Designing a minibinder against an Azorhizobium DUF2019 protein

The target was a DUF2019 domain-containing protein from Azorhizobium, or possibly one domain of it.

Target sequence: MPKLGKLQKLSTDELVALFIDVSLEMKRADDWLENGAYNRAYDKLDKVMAELQVRSGDGRYALLPLLTHPNIQVRLNAAVATLTLSAVATEAMQGIASLGYCSQAFSAKRMLRAIEEGTWKPT

Starting binder, a helical design of 90 residues: MKEIIVELKETAEEINEEITEAIDELIEDPEISDEDREDLEKIREIAELAFELLFLLFKYLANEPFDKKSDSDKEELIEAIEELKEALQQ

Structure prediction before any mutation:
Amino acid sequence: MPKLGKLQKLSTDELVALFIDVSLEMKRADDWLENGAYNRAYDKLDKVMAELQVRSGDGRYALLPLLTHPNIQVRLNAAVATLTLSAVATEAMQGIASLGYCSQAFSAKRMLRAIEEGTWKPT
Amino acid sequence: MKEIIVELKETAEEINEEITEAIDELIEDPEISDEDREDLEKIREIAELAFELLFLLFKYLANEPFDKKSDSDKEELIEAIEELKEALQQ
């Protein structure tokens, strides 16, 4: 994977594509139980999201179409990134949690519980 | 060793999905009693907690030698065990 040295030079469309690519890295790392690779991809995802957020009009709005992406990790990551922007993100997260059988479902359930209990506040 | 754990996780995920689908089908039967529905819902919750614990254990075992596991990883596993134990007591 290329390094993330100059995210500021990427277009919003390029950042969305990178968001997808990094999310797929996370899914692959999760499938293969590669905790280190998962955490490194998560750090990349945070940087992409932070760059989108500081763009005019909050570039994270461009992630909303990813709430219906075929890959569950892409859907989960997009839902987390847009929780404060649209109620559809909460609905997507609830749908993932209801699956009940996979890592992403467990993560979604845990996040929704934390929001309800007030121990985590999405930005 | 890690490849075996990965294969076990894939198999466990398939089994959990089949259990979830089977339970949901039984719960949707209009002839099911309220008592049986409540029992199936408890079984589904227990199964979800057990598989969540199993996935945490797979992650714990697959990634680091035992002596290098973080306190946070261990606490997460202990919490999942306690949740399952509480569910089994009800």

The site had two parts. One ran from target Asp30 to Asn35, with Leu33 and Glu34 in a loop. The other included the target's Gly100, Tyr101 and Cys102 loop and a helix bearing Ser103, Phe106, Lys109, Arg110 and Arg113. Every structure and every effect on binding was computed rather than measured. Each trial altered the best design so far and was judged against it. Substituted residues always belonged to the binder, and their contact partners to the target.

Trial 1 combined p.Glu13Tyr, p.Glu17Ser and p.Phe58Trp. In the first helix, Glu13 had rested on target Cys102 and Glu17 on Tyr101, while Phe58 in the second had grazed Leu33. The variant seemed, by prediction, to bind far less strongly than the start. It had no reliable pose, so contacts could not explain the loss.

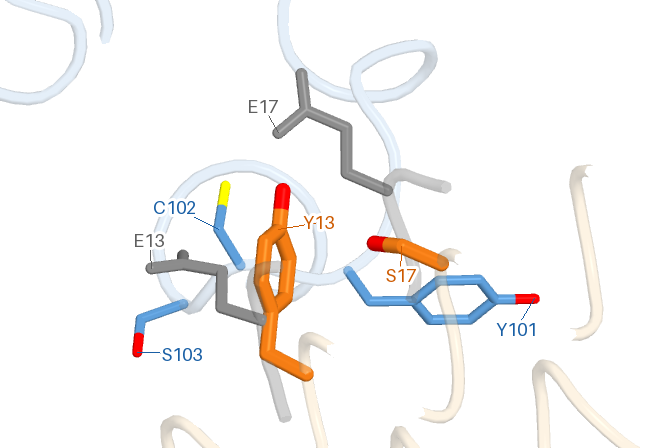
Substitutions p.Glu13Tyr and p.Glu17Ser near target Tyr101, Cys102 and Ser103, with old side chains gray, new ones orange and target residues blue. In every panel, a dashed line is a polar contact in that particular model; only those that persist from model to model count as bonds in the text.

Trial 2 introduced p.Lys9Glu, p.Arg44Gln and p.Asn63Gln. Lys9 had formed a salt bridge and hydrogen bond with target Asp30, Arg44 had brushed Ser98, and Asn63 had hydrogen-bonded to the Leu33 and Asn35 backbone. Predicted affinity declined sharply. The complex could not be modelled with confidence, but placing an acid beside Asp30 plausibly turned attraction into repulsion.

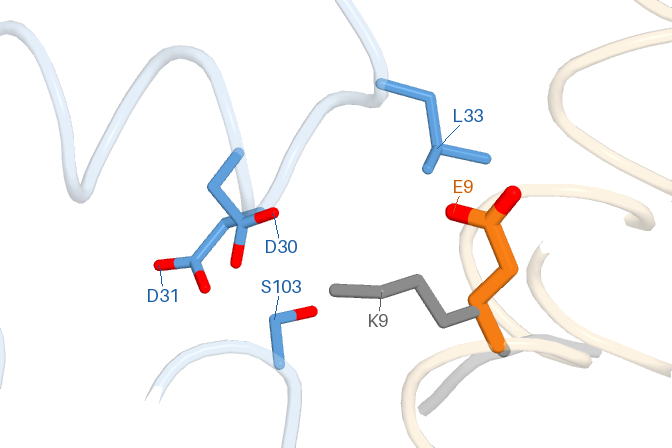
Substitution p.Lys9Glu, laid onto the earlier design's pose, near target Asp30, Leu33 and Ser103.

Trial 3 tested p.Lys59Phe, p.Glu76Asn and p.Glu83Pro. Lys59 had lain against target Asn35, and the two third-helix glutamates had paired with Arg110 and Arg113, respectively. With these substitutions, affinity was expected to fall steeply. No dependable pose emerged. Removing two acids may have hurt, as may proline, which disrupts a helix's backbone hydrogen bonding.

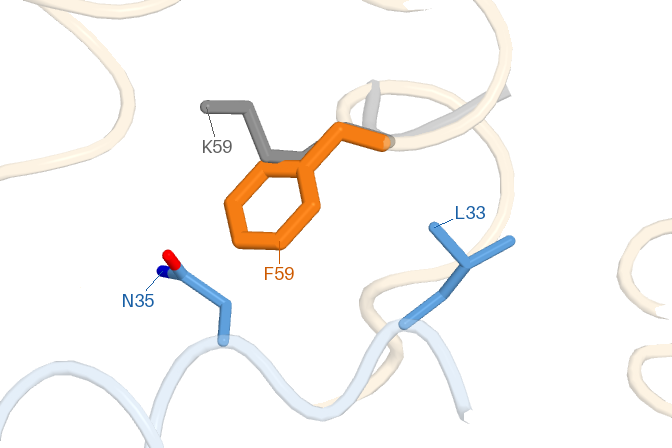
Substitution p.Lys59Phe near target Leu33 and Asn35.

Trial 4 paired p.Glu13Ala with p.Glu52Asp. Glu13 had touched target Cys102, while Glu52 in the second helix had leaned on Phe106 and formed salt bridges with Lys109 and Arg110. Modelled binding appeared much weaker, and the binder's placement was uncertain. Aspartate kept the charge but was one carbon shorter, so reach may have mattered.

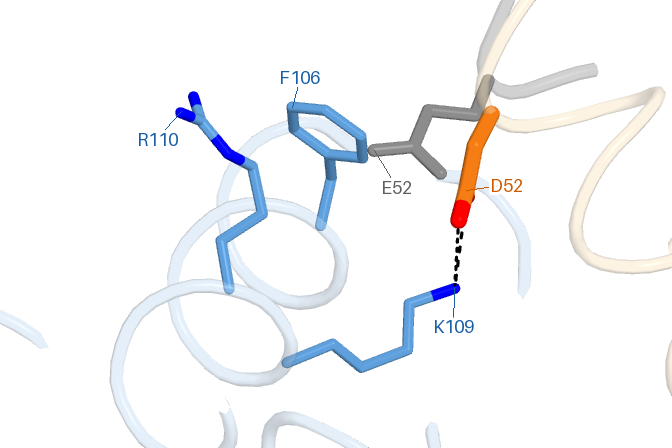
Substitution p.Glu52Asp near target Phe106, Lys109 and Arg110.

Trial 5 brought together p.Asn16Gln, p.Glu17Lys and p.Phe51Thr. Asn16 and Glu17 had both contacted target Tyr101, and Phe51 had only skimmed Phe106. Predicted affinity improved greatly, and all three were carried forward. Gln16 and Lys17 lay against Tyr101, Gln16 also hydrogen-bonded to the Gly100 backbone, and Thr51 settled against Phe106. Binder Lys9 gained a hydrogen bond to Ser103. The longer amide and smaller threonine may have let the helices seat better, although no substitution was isolated.

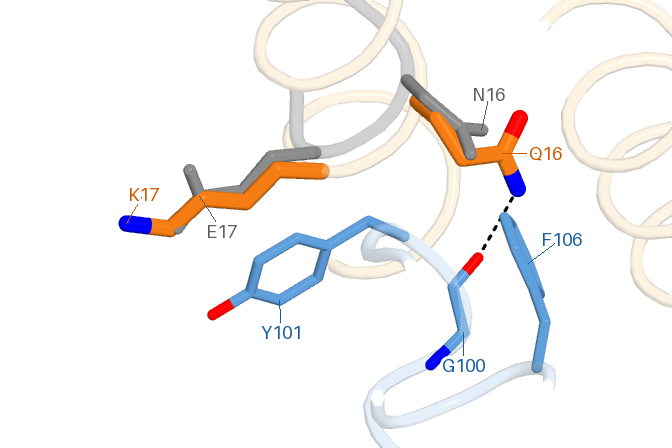
Substitutions p.Asn16Gln and p.Glu17Lys near target Gly100, Tyr101 and Phe106.

Trial 6 comprised p.Thr51Met, p.Phe55Met and p.Asn63Leu. Thr51 had met target Phe106, Phe55 had covered Cys102 and Phe106, and Asn63 had hydrogen-bonded to Leu33 and Asn35. Affinity was predicted to fall. Both methionines reached Phe106, but Leu63 had no polar group to keep the hydrogen bonds, and binder Lys9 lost its bonds to Asp30 and Ser103. Nonpolar contact apparently could not replace these polar links.

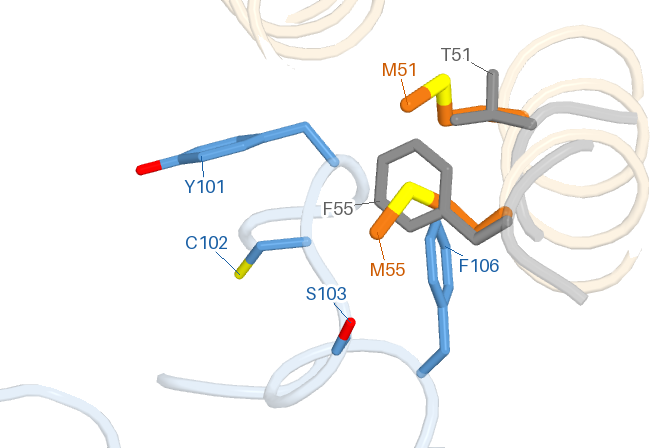
Substitutions p.Phe55Met and p.Thr51Met near target Cys102, Ser103 and Phe106.

Trial 7 made p.Lys2Met, p.Glu48Leu and p.Lys59Tyr. Lys2 had bonded to the target's Leu33 backbone and paired with Glu34, Glu48 had touched Gly100 and paired with Lys109, and Lys59 had contacted Asn35. The variant seemed to bind far less strongly in the model. Tyr59 added hydrogen bonds to Asp30 and Ser103, but Met2 and Leu48 kept only nonpolar contacts. Losing their charged interactions probably outweighed the gain.

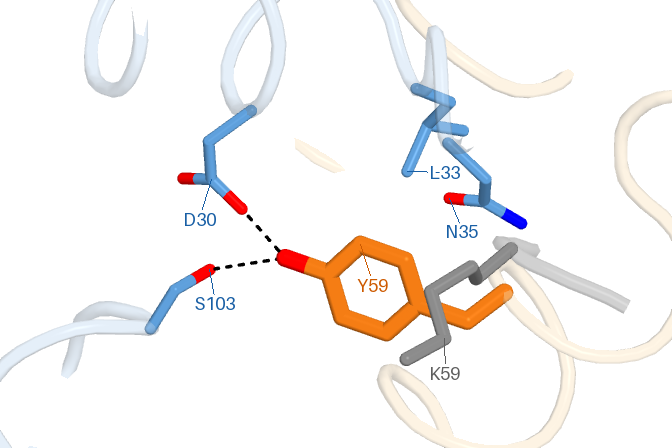
Substitution p.Lys59Tyr near target Asp30, Leu33, Asn35 and Ser103.

Trial 8 combined p.Lys2Phe, p.Glu52Ile and p.Ala80Val. Lys2 had engaged target Leu33 and Glu34, Glu52 had spanned Phe106 and Arg110, and Ala80 had grazed Arg110. Computed affinity declined steeply, with no trustworthy pose. Hydrophobic side chains may have been poorly suited to these partly charged surroundings.

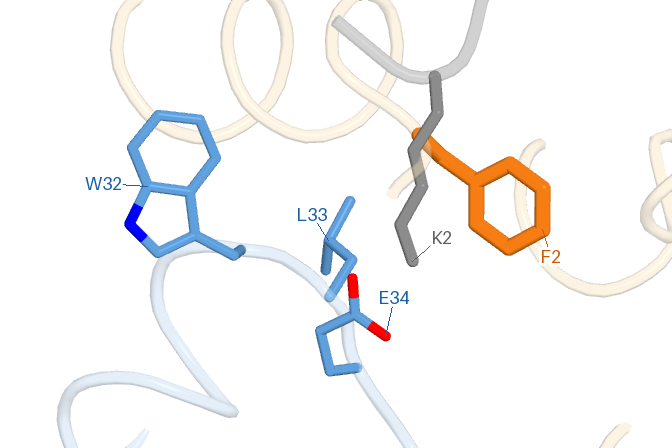
Substitution p.Lys2Phe, laid onto the earlier design's pose, near target Trp32, Leu33 and Glu34.

Trial 9 introduced p.Gln16Phe, p.Leu49Phe and p.Asn63Asp. Gln16 had engaged target Gly100 and Tyr101, Leu49 had lacked a stable partner, and Asn63 had bonded to Leu33 and Asn35. Affinity was expected to hold steady, and the variant was not kept. The phenylalanines made only glancing contacts, while Asp63 retained a hydrogen bond to Asn35. New bonds from binder Arg44 to Ser98 and Glu52 to Lys109 may have offset the losses.

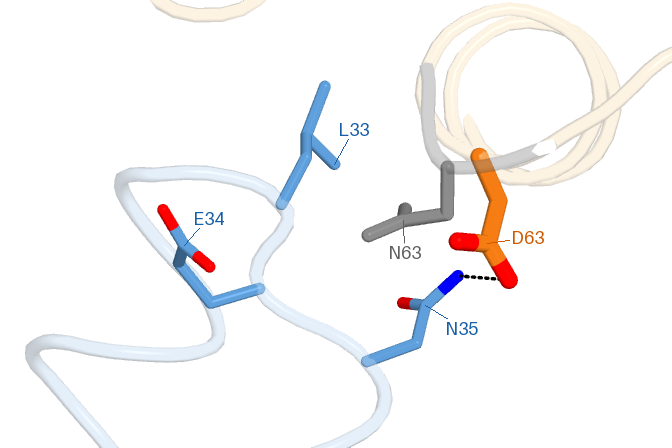
Substitution p.Asn63Asp near target Leu33, Glu34 and Asn35.

Trial 10 tested p.Glu52Trp, p.Phe55Thr and p.Lys59Asn. Glu52 had contacted target Phe106 and Arg110, Phe55 had covered Cys102 and Phe106, and Lys59 had touched Asn35. Predicted binding appeared weaker. Trp52 still lay against both partners and Asn59 hydrogen-bonded to Asn35, but Thr55 scarcely reached Phe106. Removing the ring at 55 likely left this hydrophobic patch underfilled.

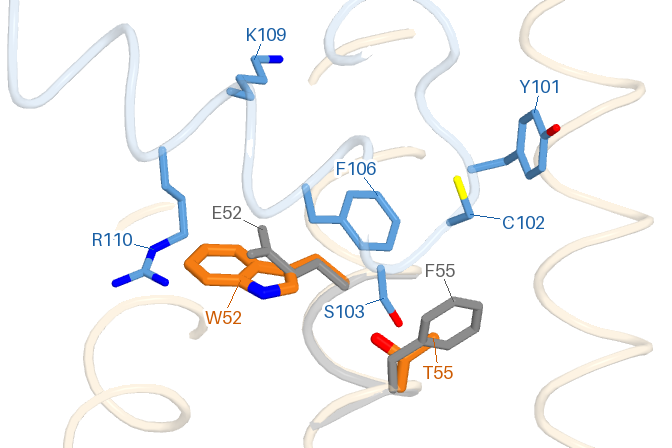
Substitutions p.Glu52Trp and p.Phe55Thr near target Cys102, Phe106 and Arg110.

Trial 11 involved p.Lys17Gln, p.Glu48Tyr and p.Glu52Ser. Lys17 had rested on target Tyr101, and Glu48 and Glu52 had paired with Lys109 and Arg110, respectively. Modelled affinity declined greatly. Gln17 stayed on Tyr101, and Tyr48 spread over Gly100, Phe106 and Lys109 and bonded to the Ala105 backbone. Both salt bridges vanished, however, and Ser52 no longer reached Arg110, which probably cost more than the tyrosine added.

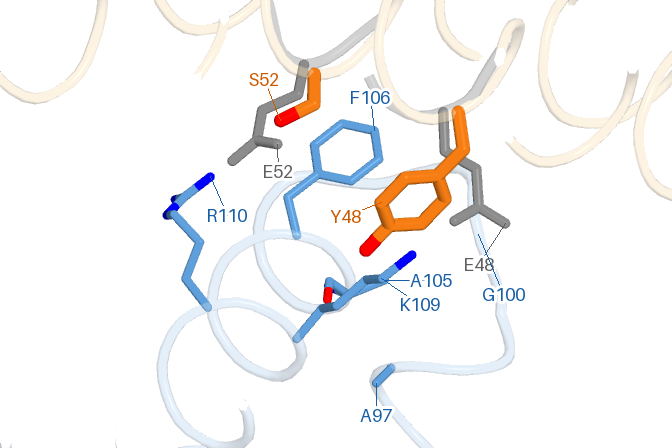
Substitutions p.Glu48Tyr and p.Glu52Ser near target Ala105, Phe106, Lys109 and Arg110.

Trial 12 paired p.Gln16Leu with p.Lys17Glu. Both old residues had touched target Tyr101, and Gln16 had bonded to Gly100. With this pair, affinity was predicted to fall sharply. The Tyr101 contacts survived, but the Gly100 bond did not. Because that bond had been dispensable in trial 9, the return to an acid at 17 was a plausible contributor, though the contacts did not show why.

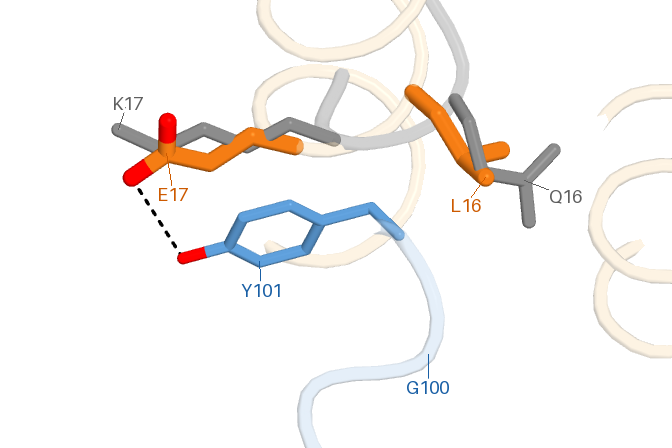
Substitutions p.Gln16Leu and p.Lys17Glu near target Gly100 and Tyr101.

Trial 13 made p.Glu13Ala and p.Ala80Gly. Glu13 had contacted target Tyr101 and Cys102, and Ala80 had brushed Arg110. The variant seemed, by prediction, to bind about as strongly as the best design so far, and was not adopted. Ala13 still touched Tyr101, while Gly80 had no lasting partner. This tolerance pointed to p.Glu52Asp as the likelier problem in trial 4, albeit in a different background.

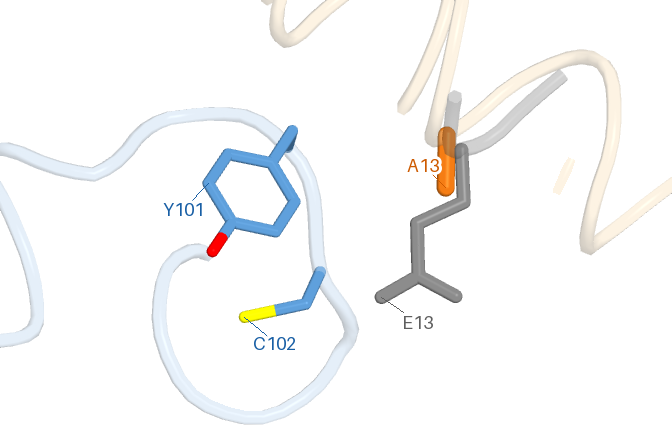
Substitution p.Glu13Ala near target Tyr101 and Cys102.

Trial 14 combined p.Phe55Tyr and p.Asn63Lys. Phe55 had lain against target Cys102 and Phe106, and Asn63 had bonded to Leu33 and Asn35. Computed affinity declined steeply. Tyr55 hydrogen-bonded to Asp30, while binder Lys9 lost its bonds to Asp30 and Ser103, and Lys63 hardly met Asn35. The added hydroxyl may have displaced Lys9, although the same Lys9 bonds had also gone when Asn63 was replaced in trial 6.

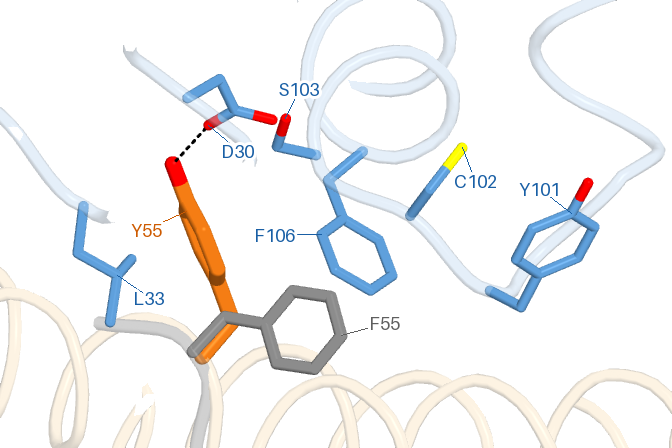
Substitution p.Phe55Tyr near target Asp30, Cys102, Ser103 and Phe106.

Trial 15 introduced p.Leu49Lys and p.Glu52Asp. Leu49 had made no consistent contact, whereas Glu52 had engaged target Phe106 and Arg110. Affinity was expected to fall a long way. Lys49 sat near the like-charged Arg113, and Asp52 paired with Lys109 but lost Arg110. Binder Lys2 and Lys9 also lost hydrogen bonds, suggesting that repulsion or the shorter acid had shifted the whole binder.

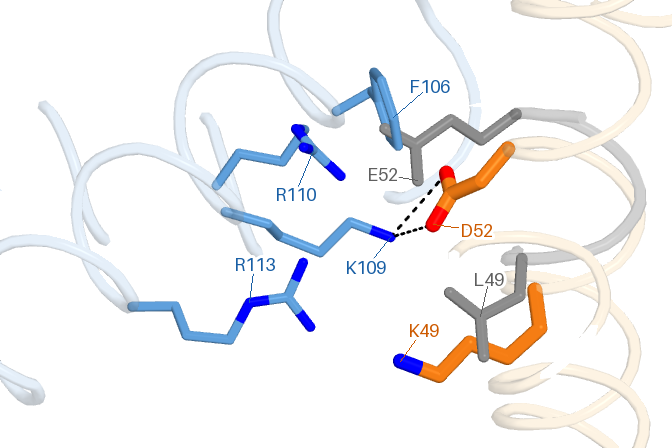
Substitutions p.Glu52Asp and p.Leu49Lys near target Phe106, Lys109, Arg110 and Arg113.

Trial 16 tested p.Lys2Arg, p.Thr20Ile and p.Glu64Gly. Lys2 had engaged target Leu33 and Glu34, Thr20 had skimmed Ser98 through Gly100, and Glu64, in a loop, had lacked a regular partner. Predicted binding appeared stronger, and all three were carried forward. Arg2 gave up the Glu34 salt bridge but bonded to the backbone of both Trp32 and Leu33, as suited a group with several hydrogen-bond donors. Ile20 touched the target only lightly, and binder Arg44 gained a bond to Ser98. Gly64 may have eased the loop, but individual contributions were unresolved.

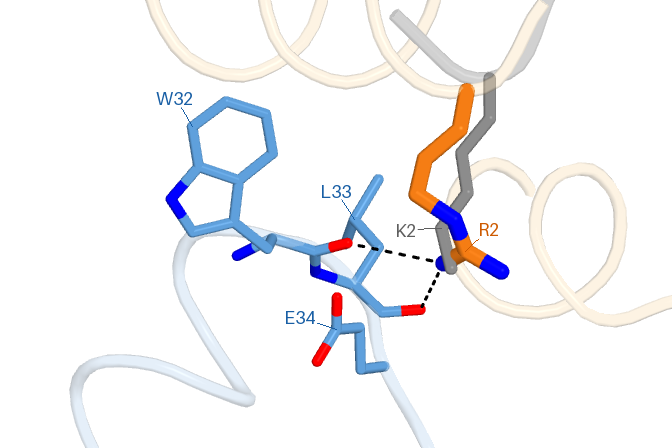
Substitution p.Lys2Arg near target Trp32, Leu33 and Glu34.

Trial 17 paired p.Lys17Ala with p.Arg44Tyr. Lys17 had rested on target Tyr101, and Arg44 had bonded to the Ser98 backbone. Modelled affinity declined. Ala17 still touched Tyr101, but Tyr44 merely brushed Ser98 and Gly100, and binder Glu13 lost Tyr101 and Cys102. The hold on this target loop had probably loosened.

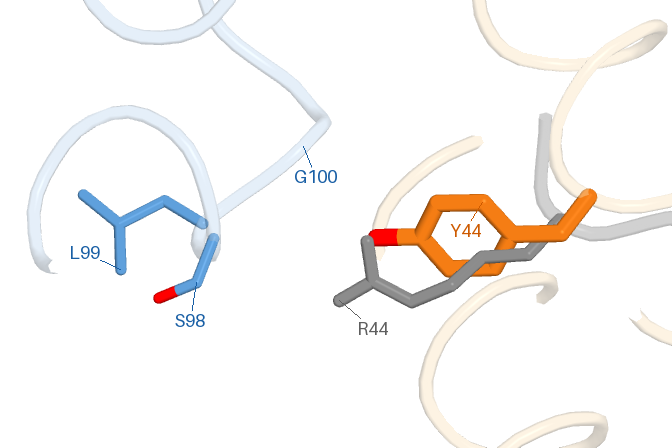
Substitution p.Arg44Tyr near target Ser98, Leu99 and Gly100.

Trial 18 made p.Glu48Tyr and p.Asp73Ser. Glu48 had touched target Gly100 and paired with Lys109, and Asp73 had grazed Asn35. Affinity was predicted to fall. Ser73 remained marginal, while Tyr48 repeated its broad contacts from trial 11. Although binder Glu45 took over the pairing with Lys109, the result suggested that an acid suited position 48 better than a ring did.

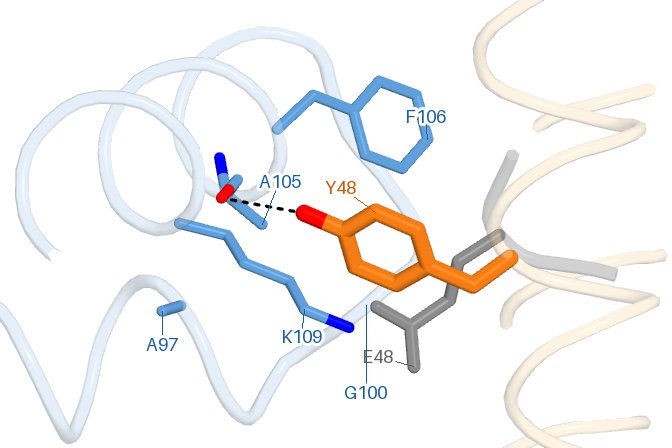
Substitution p.Glu48Tyr near target Gly100, Ala105, Phe106 and Lys109.

Trial 19 combined p.Glu7Lys and p.Glu52Arg. Glu7 had made no stable contact, and Glu52 had lain against target Phe106 and Arg110, forming a salt bridge with the latter. The variant seemed to bind more strongly in the model, and both substitutions were kept. Arg52 retained both partners despite sharing the charge of Arg110, and Lys7 made no lasting contact. Binder Ile20 settled onto Gly100, and Glu45 paired with Arg113. A long, flexible side chain may have mattered more than charge at 52, with nearby binder acids tempering the repulsion, though Lys7 could have helped indirectly.

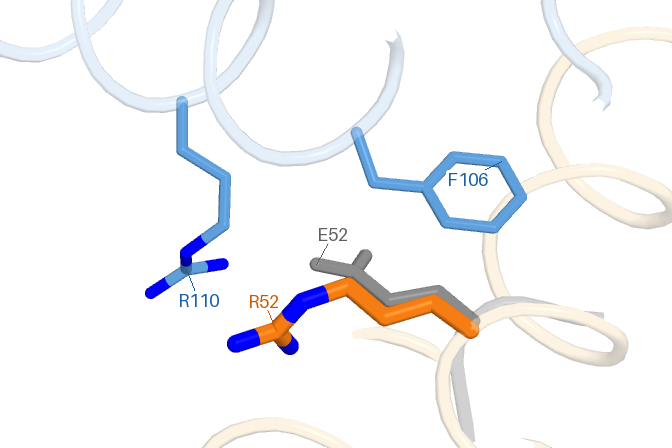
Substitution p.Glu52Arg near target Phe106 and Arg110.

The trial 19 design was the best overall, uniting the substitutions from trials 5, 16 and 19. It was predicted to bind far more strongly than the start, with a confidently modelled interface.

Final sequence: MREIIVKLKETAEEIQKEIIEAIDELIEDPEISDEDREDLEKIREIAELATRLLFLLFKYLANGPFDKKSDSDKEELIEAIEELKEALQQ

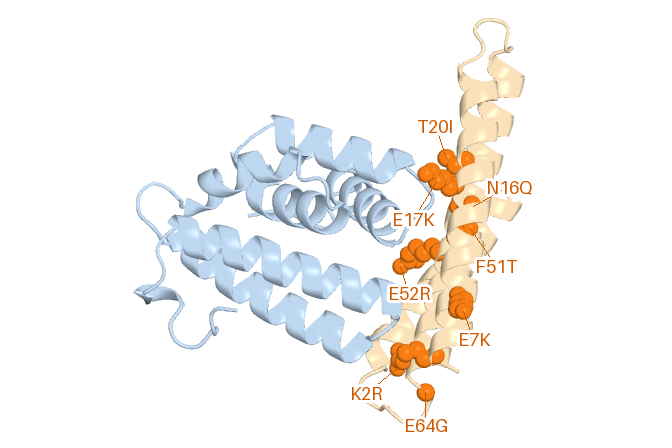
The whole final complex, with the target pale blue, the binder pale orange and side chains that differ from the start as orange spheres.

Around target Leu33, the predictions favored nonpolar contact from binder Ile5, Val6 and Ala62, flanked by polar anchors: Arg2 for the backbone, Lys9 for Asp30, and a short polar residue such as Asn63 for Asn35. Along the target's Ser98 to Cys102 stretch, they favored binder Gln16, Lys17 and Arg44, while position 13 tolerated alanine. Target Phe106 was best served by binder Thr51, Phe55 and a long, flexible residue at 52. Binder Glu48, Glu45, Glu79 and Glu83 supplied partners for target Lys109, Arg113 and Arg110.

The predictions disfavored acids at binder positions 9 and 17, uncharged residues at 2 and 48, short side chains at 52, lysine at 49, replacement of Phe55 and proline in the third helix. Because substitutions always came in groups, these preferences remained inferences, but added contacts repeatedly failed to raise predicted affinity when existing polar anchors were lost.